Side-chain replacements in a minibinder against an SCP-2 family protein

The target is an SCP-2 sterol transfer family protein from Actinomycetes.

Target sequence: MAETMSVDEIVGELREMIEVSLRNPTTLRRLLGNSIVIQYQFVRPGGDVVPYVLTVADGRGGVEPGEVPEQDADLVIRTEPITQHRITSGELGGREAVVSGMLDIRKAPSMPKLVFLRSMFNQYKKARLRADPPDGDGCAVETSGRLGRRGKGGTE

Starting binder sequence: NNEPKPGPTLNEKLKRVMHADPDTLFLDASMSPSLSPDEKIAAAAKVSPETAAELRRIAAEMEADDPGADDRFDEIQERLQNRIQERVYAALQ

In silico complex, binder last:
Amino acid sequence: MAETMSVDEIVGELREMIEVSLRNPTTLRRLLGNSIVIQYQFVRPGGDVVPYVLTVADGRGGVEPGEVPEQDADLVIRTEPITQHRITSGELGGREAVVSGMLDIRKAPSMPKLVFLRSMFNQYKKARLRADPPDGDGCAVETSGRLGRRGKGGTE
Amino acid sequence: NNEPKPGPTLNEKLKRVMHADPDTLFLDASMSPSLSPDEKIAAAAKVSPETAAELRRIAAEMEADDPGADDRFDEIQERLQNRIQERVYAALQ
């Protein structure tokens, strides 16, 4: 991979994801009374690991440097910032990331927490698509995972 | 490597469950912004003939501008995601 992304850039994206998700009234209702703690271990090109913790609880959230004990994290992920960005955009599939070793899931969440995570992630993708329709995204983002139209590509 | 060495890591277990697994391959394909409907249907066929038939039906609905087509596609993705998660959790024990 020739492209790189800084830890500050992916942290900014994650903070944006939280802000977008919490502004949506339906998503906010689902987040109230729920919580999630994600321990990120971002690997820089030189091999340094930079820890950040994403927390969402009681309709609020943030992303802060640091670590929590493993038992306090619902999910522990080690990955490069660019890999996380590509997964978030849909450019890289989650299976492909795991199988290739680009995404290292060091602790998996419980089933309810995974459902919650999927909801937040999908809402962010949908909000991005509606706010900034992909005029020039080159099909890199197909938010919602649409099947698509067979006749559309044929111009018929 | 130090002592004591634990068994396979969580990620190594996940790789084994996901390697060449038709369900996870389809889920990735279904989420892809670059695959055509026919390519997604081909991936569904490797899951089961029934899944491919569901996608062909959804494709016809999208051609007809049926507003429910996206929801039916989401339902298939959700069903497979749940099945994969259960299998992954079983493998992580």
């Amino acid at each position: 991979m020739a492209e790189t992304m800084s830890v500050d850039e992916i942290v900014g994206e994650l903070r944006e994801m939280i802000e977008v998700s919490l502004r949506n009234p339906t998503t906010l209702r689902r987040l109230l009374g729920n919580s999630i703690v994600i321990q990120y271990q971002f690997v820089r090109p030189g091999g340094d690991v930079v820890p950040y913790v994403l927390t969402v609880a009681d309709g609020r959230g943030g992303v802060e440097p640091g670590e929590v004990p493993e038992q306090d994290a619902d999910l522990v992920i080690r990955t490069e910032p660019i890999t996380q960005h590509r997964i978030t955009s849909g450019e890289l599939g989650g299976r492909e990331a795991v199988v290739s070793g680009m995404l290292d899931i060091r602790k998996a969440p419980s089933m309810p927490k995974l459902v919650f995570l999927r909801s937040m992630f999908n809402q962010y993708k949908k909000a991005r698509l509606r706010a900034d329709p992909p005029d020039g995204d080159g099909c890199a983002v197909e938010t919602s995972g649409r099947l698509g139209r067979r006749g559309k590509g044929g111009t018929e | 490597n130090n002592e004591p060495k634990p068994g396979p890591t969580l990620n190594e277990k996940l790789k084994r469950v996901m390697h060449a697994d038709p369900d996870t391959l389809f889920l990735d394909a279904s989420m892809s912004p670059s695959l055509s409907p026919d390519e997604k249907i081909a991936a569904a066929a490797k899951v089961s003939p029934e899944t491919a038939a569901e996608l062909r039906r959804i494709a016809a609905e999208m051609e007809a501008d049926d507003p429910g087509a996206d929801d039916r596609f989401d339902e298939i993705q959700e069903r497979l995601q749940n099945r994969i998660q259960e299998r992954v959790y079983a493998a992580l024990q």

All structures and outcomes here are computed predictions, untested by experiment.

Step 1. E63D shortens a glutamate in the binder's fourth helix that makes backbone-mediated hydrogen bonds with the target's Arg149 and Arg150. The variant ranks worse than the starting design, which remains the baseline. It cannot be placed on the target with confidence. Aspartate keeps the charge but is one carbon shorter, so it may fail to reach the backbone of Arg150.

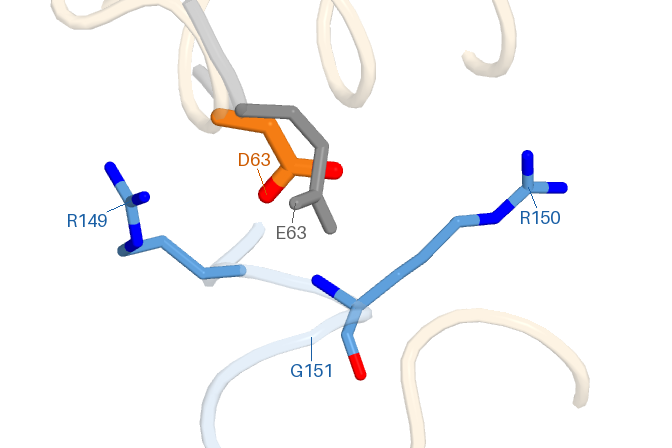
E63D laid onto the baseline pose, with the old side chain gray, the new one orange and target residues Arg149, Arg150 and Gly151 blue. Dashes in these pictures mark polar contacts in a single prediction; the text follows the consensus of the predictions, so the two can differ.

Step 2. D65E lengthens a binder loop aspartate that forms a salt bridge with the target's Arg149. The predicted effect is neutral, and the baseline stays. Glu65 finds no lasting partner, and the salt bridge from binder Asp70 to target Arg146 also disappears, which suggests that neither charge pair contributes much.

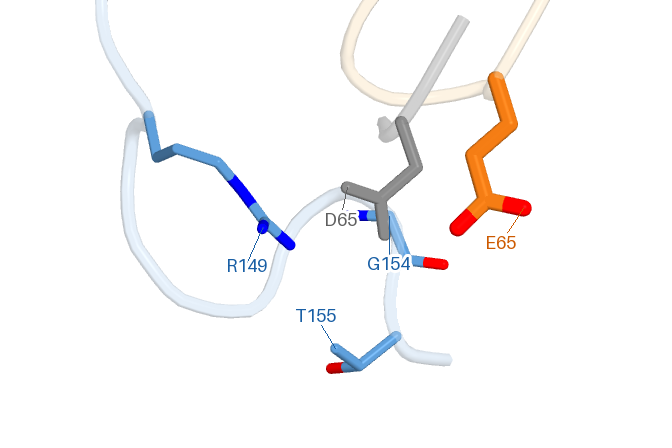
D65E with target residues Arg149, Gly154 and Thr155.

Step 3. D74V and Q77H both alter the binder's fifth helix, where Asp74 has no stable contact and Gln77 only grazes the target's Gly145. Together they rank worse. No reliable complex emerges, and the sparse original contacts do not explain why, although valine's low preference for helices could play a part.

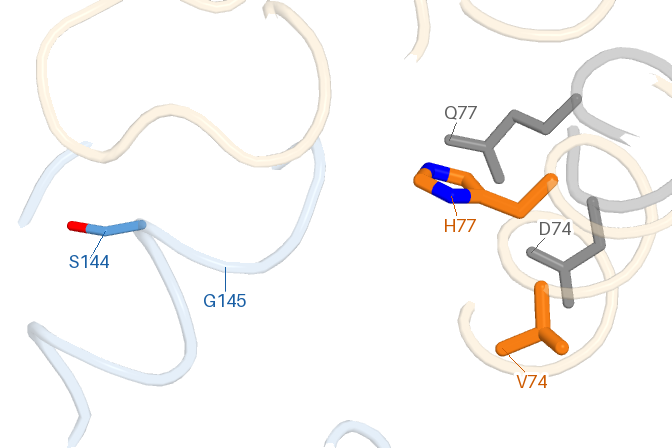
D74V and Q77H with target residues Ser144 and Gly145.

Step 4. P37T replaces a third-helix proline lying against target residues Leu147 to Arg150, while Q85L replaces a fifth-helix glutamine resting on the target's Met111, Leu114 and Arg118. The ranking hardly moves, and neither is kept. Thr37 hydrogen-bonds to the backbone of target Gly148, and Leu85 trades Arg118 for the target's hydrophobic Val115. Any benefit may be offset by packing lost along the binder's fourth helix.

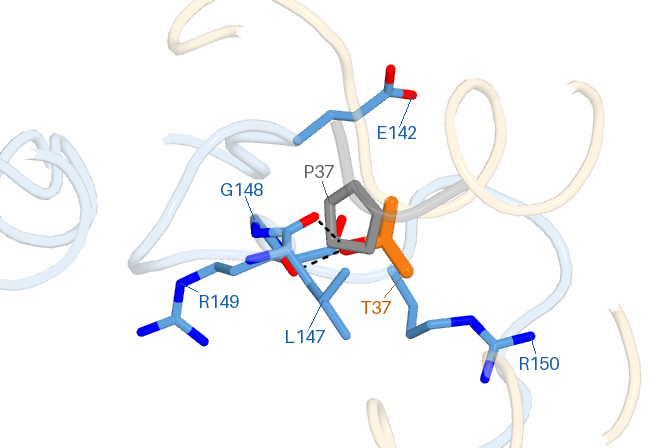
P37T with target residues Leu147 to Arg150, the old binder laid onto the new pose.

Step 5. D28Y and M31H put rings into the binder's second helix. Asp28 hydrogen-bonds to the backbone of target Gly94, Arg95 and Glu96, and Met31 touches target Gly145. The predicted effect is negative, with no dependable binding geometry. Tyrosine probably cannot imitate a small carboxylate gathering neighboring backbone NH groups, though the histidine may share the blame.

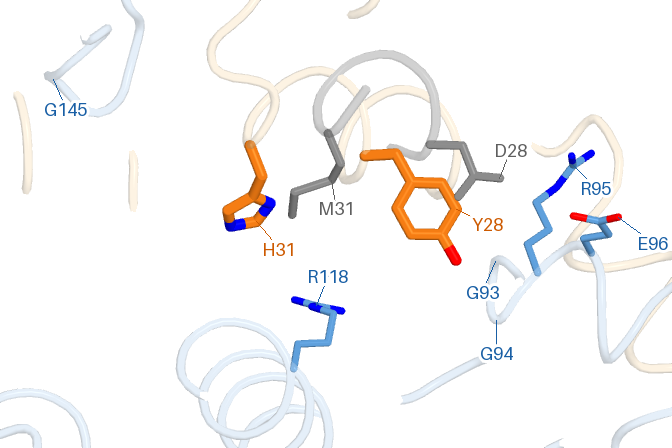
D28Y and M31H with target residues Gly93 to Glu96, Arg118 and Gly145.

Step 6. P33G removes a loop proline that sits against the target's Gly90 and Ala140, and E78M replaces a fifth-helix glutamate that brushes target Arg118. This pair ranks worse, and its placement is uncertain. Glycine may loosen the loop, while methionine removes a negative charge near an arginine, but the two effects cannot be separated.

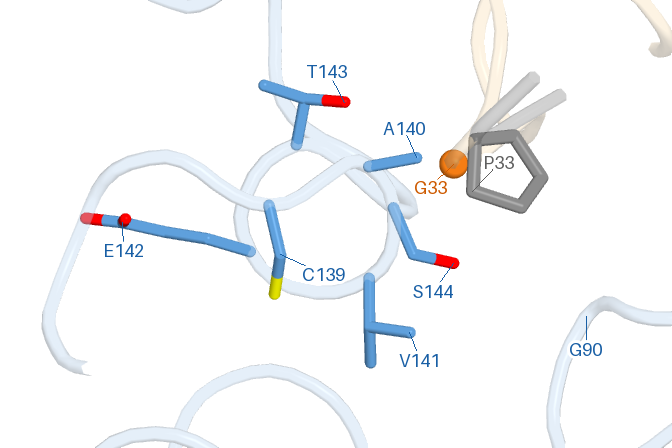
P33G with target residues Gly90 and Cys139 to Ser144.

Step 7. N11Y enlarges a first-helix asparagine that hydrogen-bonds to the backbone of target Leu103 and Ile105. Alongside it, Y89L replaces a fifth-helix tyrosine in light contact with target Pro109, Ser110 and Met111. The variant ranks worse and has no convincing docked arrangement. An asparagine amide can both donate and accept hydrogen bonds along a strand edge, a fit that tyrosine probably spoils, although Y89L may also matter.

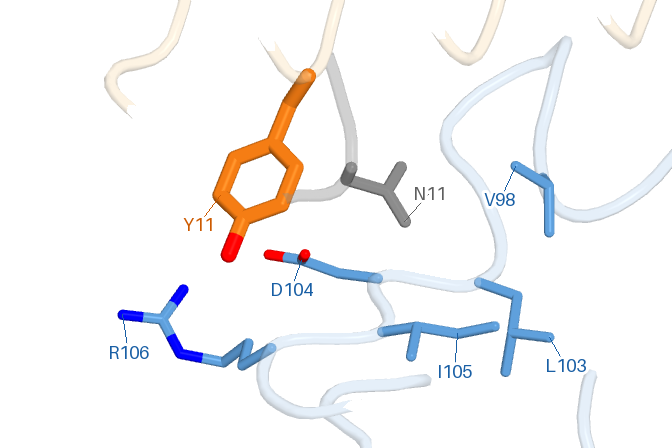
N11Y laid onto the baseline pose, with target residues Val98 and Leu103 to Arg106.

Step 8. N11H puts histidine at the same strand-binding position, and D74L replaces the fifth-helix aspartate that lacks a steady partner. Their predicted effect is negative. The complex is too uncertain to read contacts from. Histidine can also donate and accept hydrogen bonds, but its ring may present them at the wrong spacing, and the leucine's share is unknown.

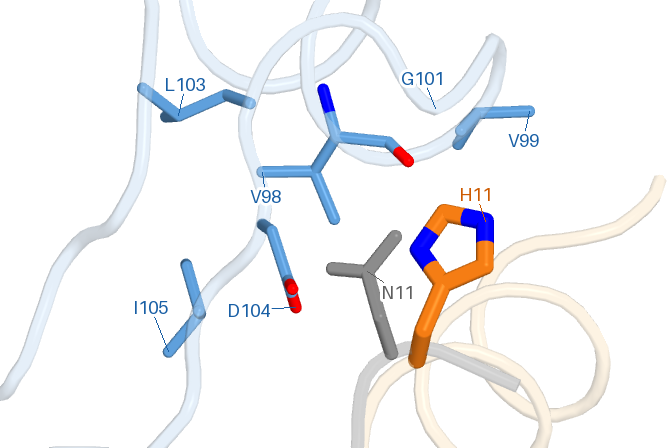
N11H with target residues Val98, Val99 and Leu103 to Ile105.

Step 9. H19L replaces a first-helix histidine that only skims the target's Arg95. The variant ranks far better and becomes the baseline. The backbone of Leu19 now hydrogen-bonds to Arg95, and binder Gln81 gains a hydrogen bond to target Asn122. Neither bond uses the leucine side chain, so the benefit is probably indirect: leucine favors helices and may help seat this one beside the target's hydrophobic Val99.

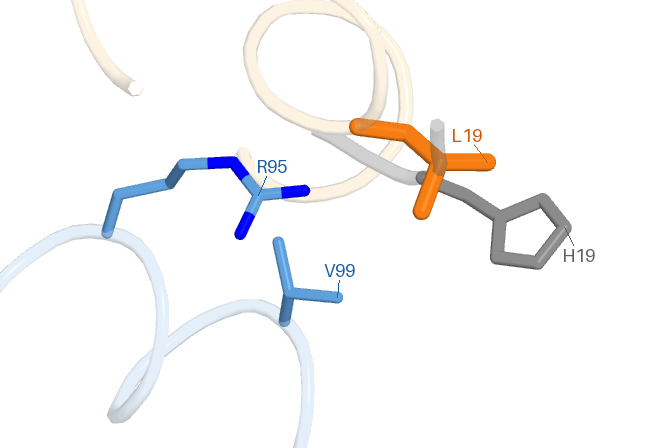
H19L with target residues Arg95 and Val99.

Step 10. S32N changes a loop serine in slight contact with target Gly90 and Ser144, while F73V shrinks a fifth-helix phenylalanine lying on target Arg146 and Leu147. Against the new baseline, the predicted effect is negative. The binder shifts, and Asn32 settles against Gly90, but Val73 has no lasting contact and binder Pro37 leaves target residues Leu147 to Arg149. Lost aromatic bulk is a plausible cause, though it is not tested alone.

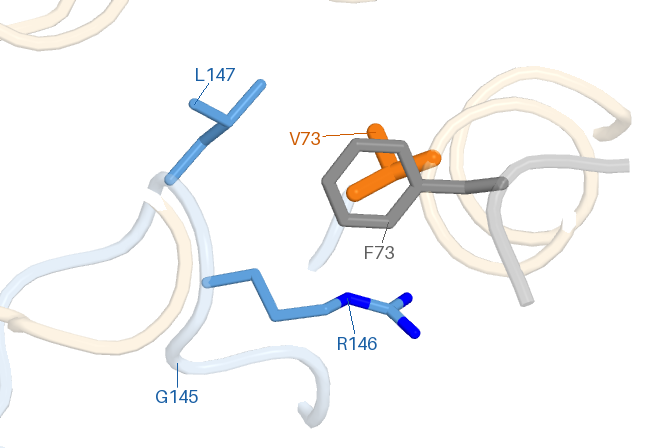
F73V with target residues Gly145, Arg146 and Leu147.

Step 11. D70E and Q85E place two glutamates in the binder's fifth helix. Asp70 currently forms salt bridges with target Arg130 and Arg146, while Gln85 lies on target Met111 and Leu114 and hydrogen-bonds to Arg118. The combination ranks worse. Glu70 keeps both bridges and Glu85 adds one to Arg118, but binder Gln81 loses its bond to target Asn122. Holding a charge beside hydrophobic side chains may cost more than the new bridge returns.

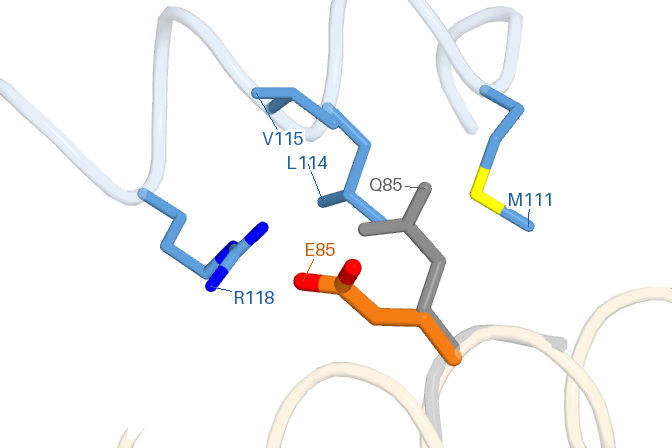
Q85E with target residues Met111, Leu114, Val115 and Arg118.

Step 12. D70E now comes alone, lengthening the aspartate that pairs with target Arg130 and Arg146. It ranks about level with the baseline and is not adopted. Glu70 rests on Arg146 without either salt bridge, and the bond from binder Gln81 to target Asn122 again goes missing. These losses seem tolerable, which points to Q85E, alone or in combination, as the liability in step 11.

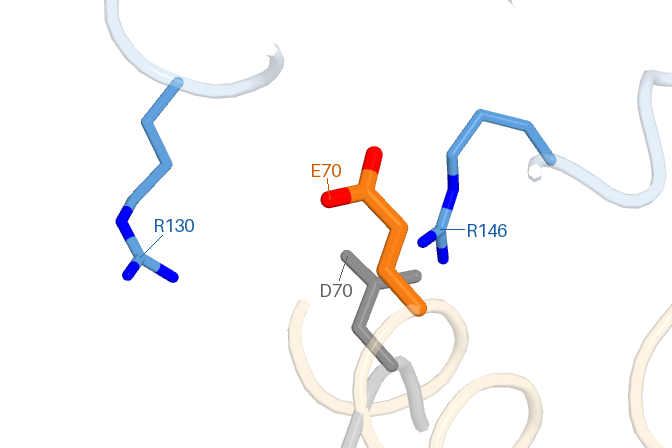
D70E with target residues Arg130 and Arg146.

Step 13. N11V swaps the asparagine that bonds to the backbone of target Leu103 and Ile105 for a nonpolar residue of similar size. The predicted effect is strongly negative, and no trustworthy pose remains. Valine's side chain cannot form hydrogen bonds. Taken with the tyrosine and histidine variants, this single replacement suggests that the target's strand needs the particular geometry of asparagine's amide.

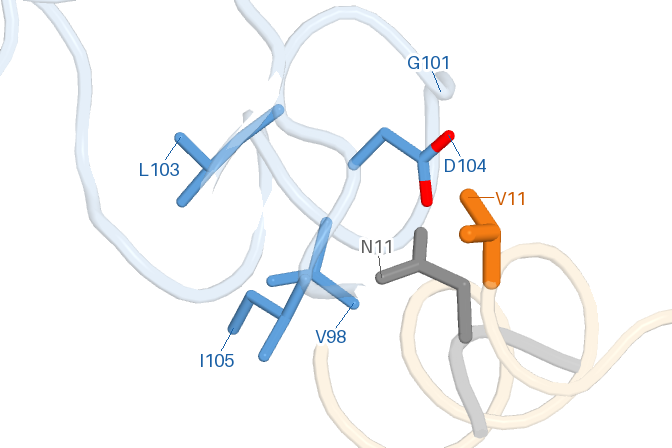
N11V laid onto the baseline pose, with target residues Val98, Gly101 and Leu103 to Ile105.

Step 14. D70E, at the aspartate bridging target Arg130 and Arg146, is paired with I76V, which trims a fifth-helix isoleucine that has no stable target contact. This variant ranks far better, and both replacements join H19L in the baseline. The binder shifts so that Glu70 forms a salt bridge with target Lys126. Binder Lys15 and Leu19 engage target Val99 through a hydrogen bond and packing, respectively, and binder Thr24 hydrogen-bonds to target Arg95. Val76 still makes no steady contact. Since D70E alone is neutral, I76V appears to matter, perhaps by adjusting how the binder's helices pack, but whether it needs Glu70 is untested.

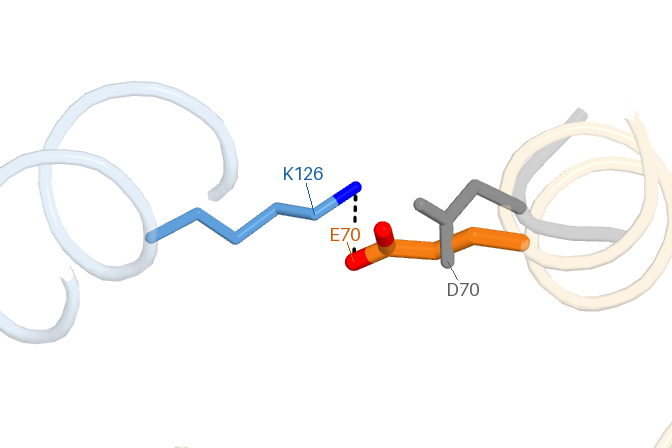
D70E with target residue Lys126, the old binder laid onto the new pose.

Step 15. L14E puts a charge in place of a first-helix leucine that leans on target Ile105, and D28S shortens the aspartate holding the backbone of target Gly94 to Glu96. The result ranks far worse, with no credible placement on the target. Either replacement could be responsible, as glutamate is a poor partner for isoleucine and a serine hydroxyl is unlikely to reproduce a carboxylate's hydrogen bonds.

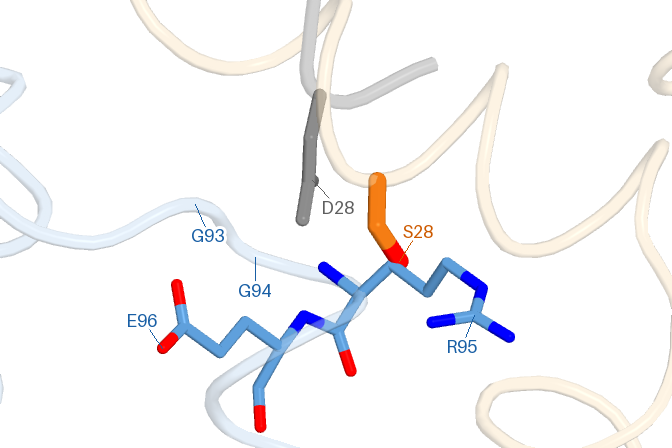
D28S laid onto the baseline pose, with target residues Gly93 to Glu96.

Step 16. S34E adds a negative charge at a binder loop position with no regular target partner. The predicted effect is negligible, so the baseline is unchanged. Although the pose moves, Glu34 makes only glancing contact with target Arg150, probably too little to matter.

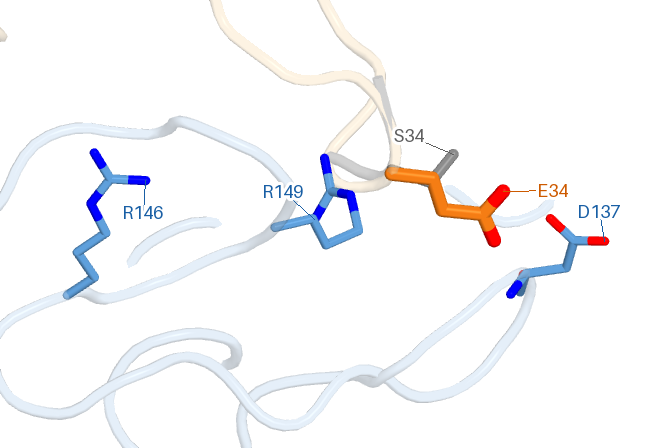
S34E with target residues Asp137, Arg146 and Arg149.

Step 17. D28E extends the aspartate that bonds to the backbone of target Gly94, Arg95 and Glu96, close to the negative side chain of Glu96. The predicted effect is large and negative. Glu28 gains a salt bridge with Arg95, but of the backbone bonds it keeps only the one to Glu96. The binder also moves, and its Met31 loses contact with target Arg118 and Asn122. The extra carbon seems to push the carboxylate out of a site where length matters more than charge pairing.

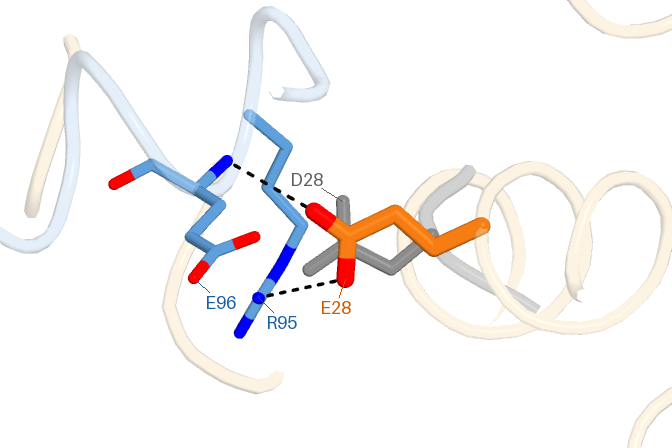
D28E with target residues Arg95 and Glu96, the old binder laid onto the new pose.

Step 18. L19M changes the leucine resting on target Val99, and T24D changes the second-helix threonine that hydrogen-bonds to target Arg95. The pair ranks far worse. Met19 still touches Val99, but Asp24 scarcely reaches Arg95 despite their opposite charges. Binder Met18 gains contact with Val99 while losing its backbone bond to Arg95. Disrupted hydrogen bonding around that arginine is the likely cost, though neither replacement is isolated.

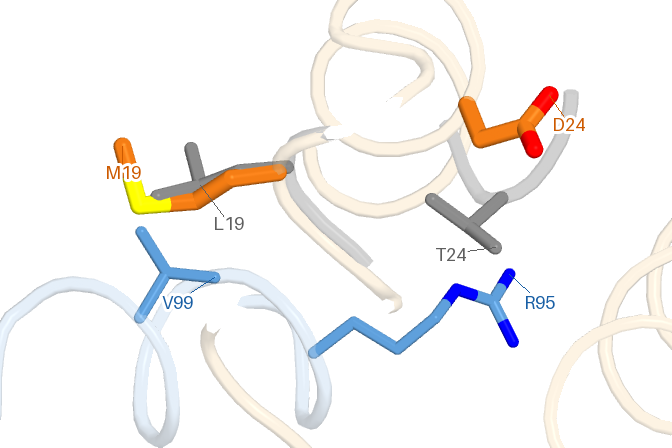
L19M and T24D with target residues Arg95 and Val99.

The best design overall comes from step 14. It carries H19L, D70E and I76V, ranks far better than the start and has a confidently predicted interface.

Final binder sequence: NNEPKPGPTLNEKLKRVMLADPDTLFLDASMSPSLSPDEKIAAAAKVSPETAAELRRIAAEMEADDPGAEDRFDEVQERLQNRIQERVYAALQ

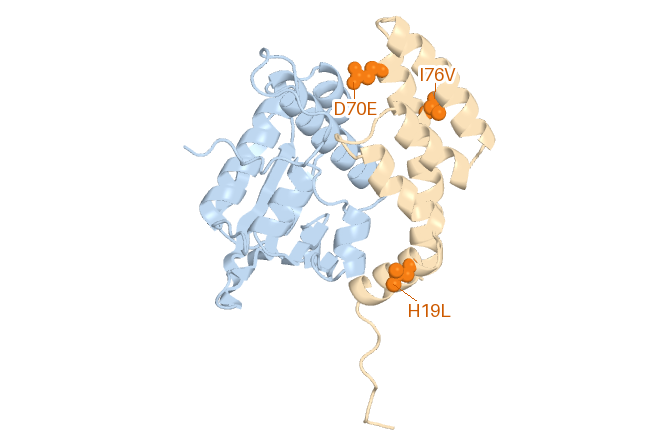
The whole final complex, with the target pale blue, the binder pale orange and the side chains from H19L, D70E and I76V as orange spheres.

For this target, the predictions favor short polar side chains fitted to exposed backbone. Binder Asn11 holds the strand edge at target Leu103 and Ile105, and binder Asp28 holds target Gly94 to Glu96. Between these anchors, the binder's hydrophobic Leu14, Met18 and Leu19 cover the target's Ile105, Val98 and Val99, while its Thr24 and Met18 backbone hydrogen-bond to target Arg95.

The binder's fifth helix supplies much of the remaining interface. Its acidic Glu70 and Asp74 pair with target Lys126, and its Glu78 with target Arg30. Its uncharged Gln85 and Tyr89 lie around target Met111, and the smaller valine is favored at binder position 76, at least alongside Glu70. Nearby, binder Met31 and Pro33 rest on the target helix running from Arg118 to Leu129.

The predictions argue most clearly against replacing binder Asn11 or Asp28, even with a residue of similar size or the same charge. More tentatively, because those replacements come in pairs, they disfavor acids at binder positions 14, 24 and 85. An added salt bridge is no guarantee of a better rank, so preserving the backbone hydrogen bonds and the hydrophobic packing beside them comes first.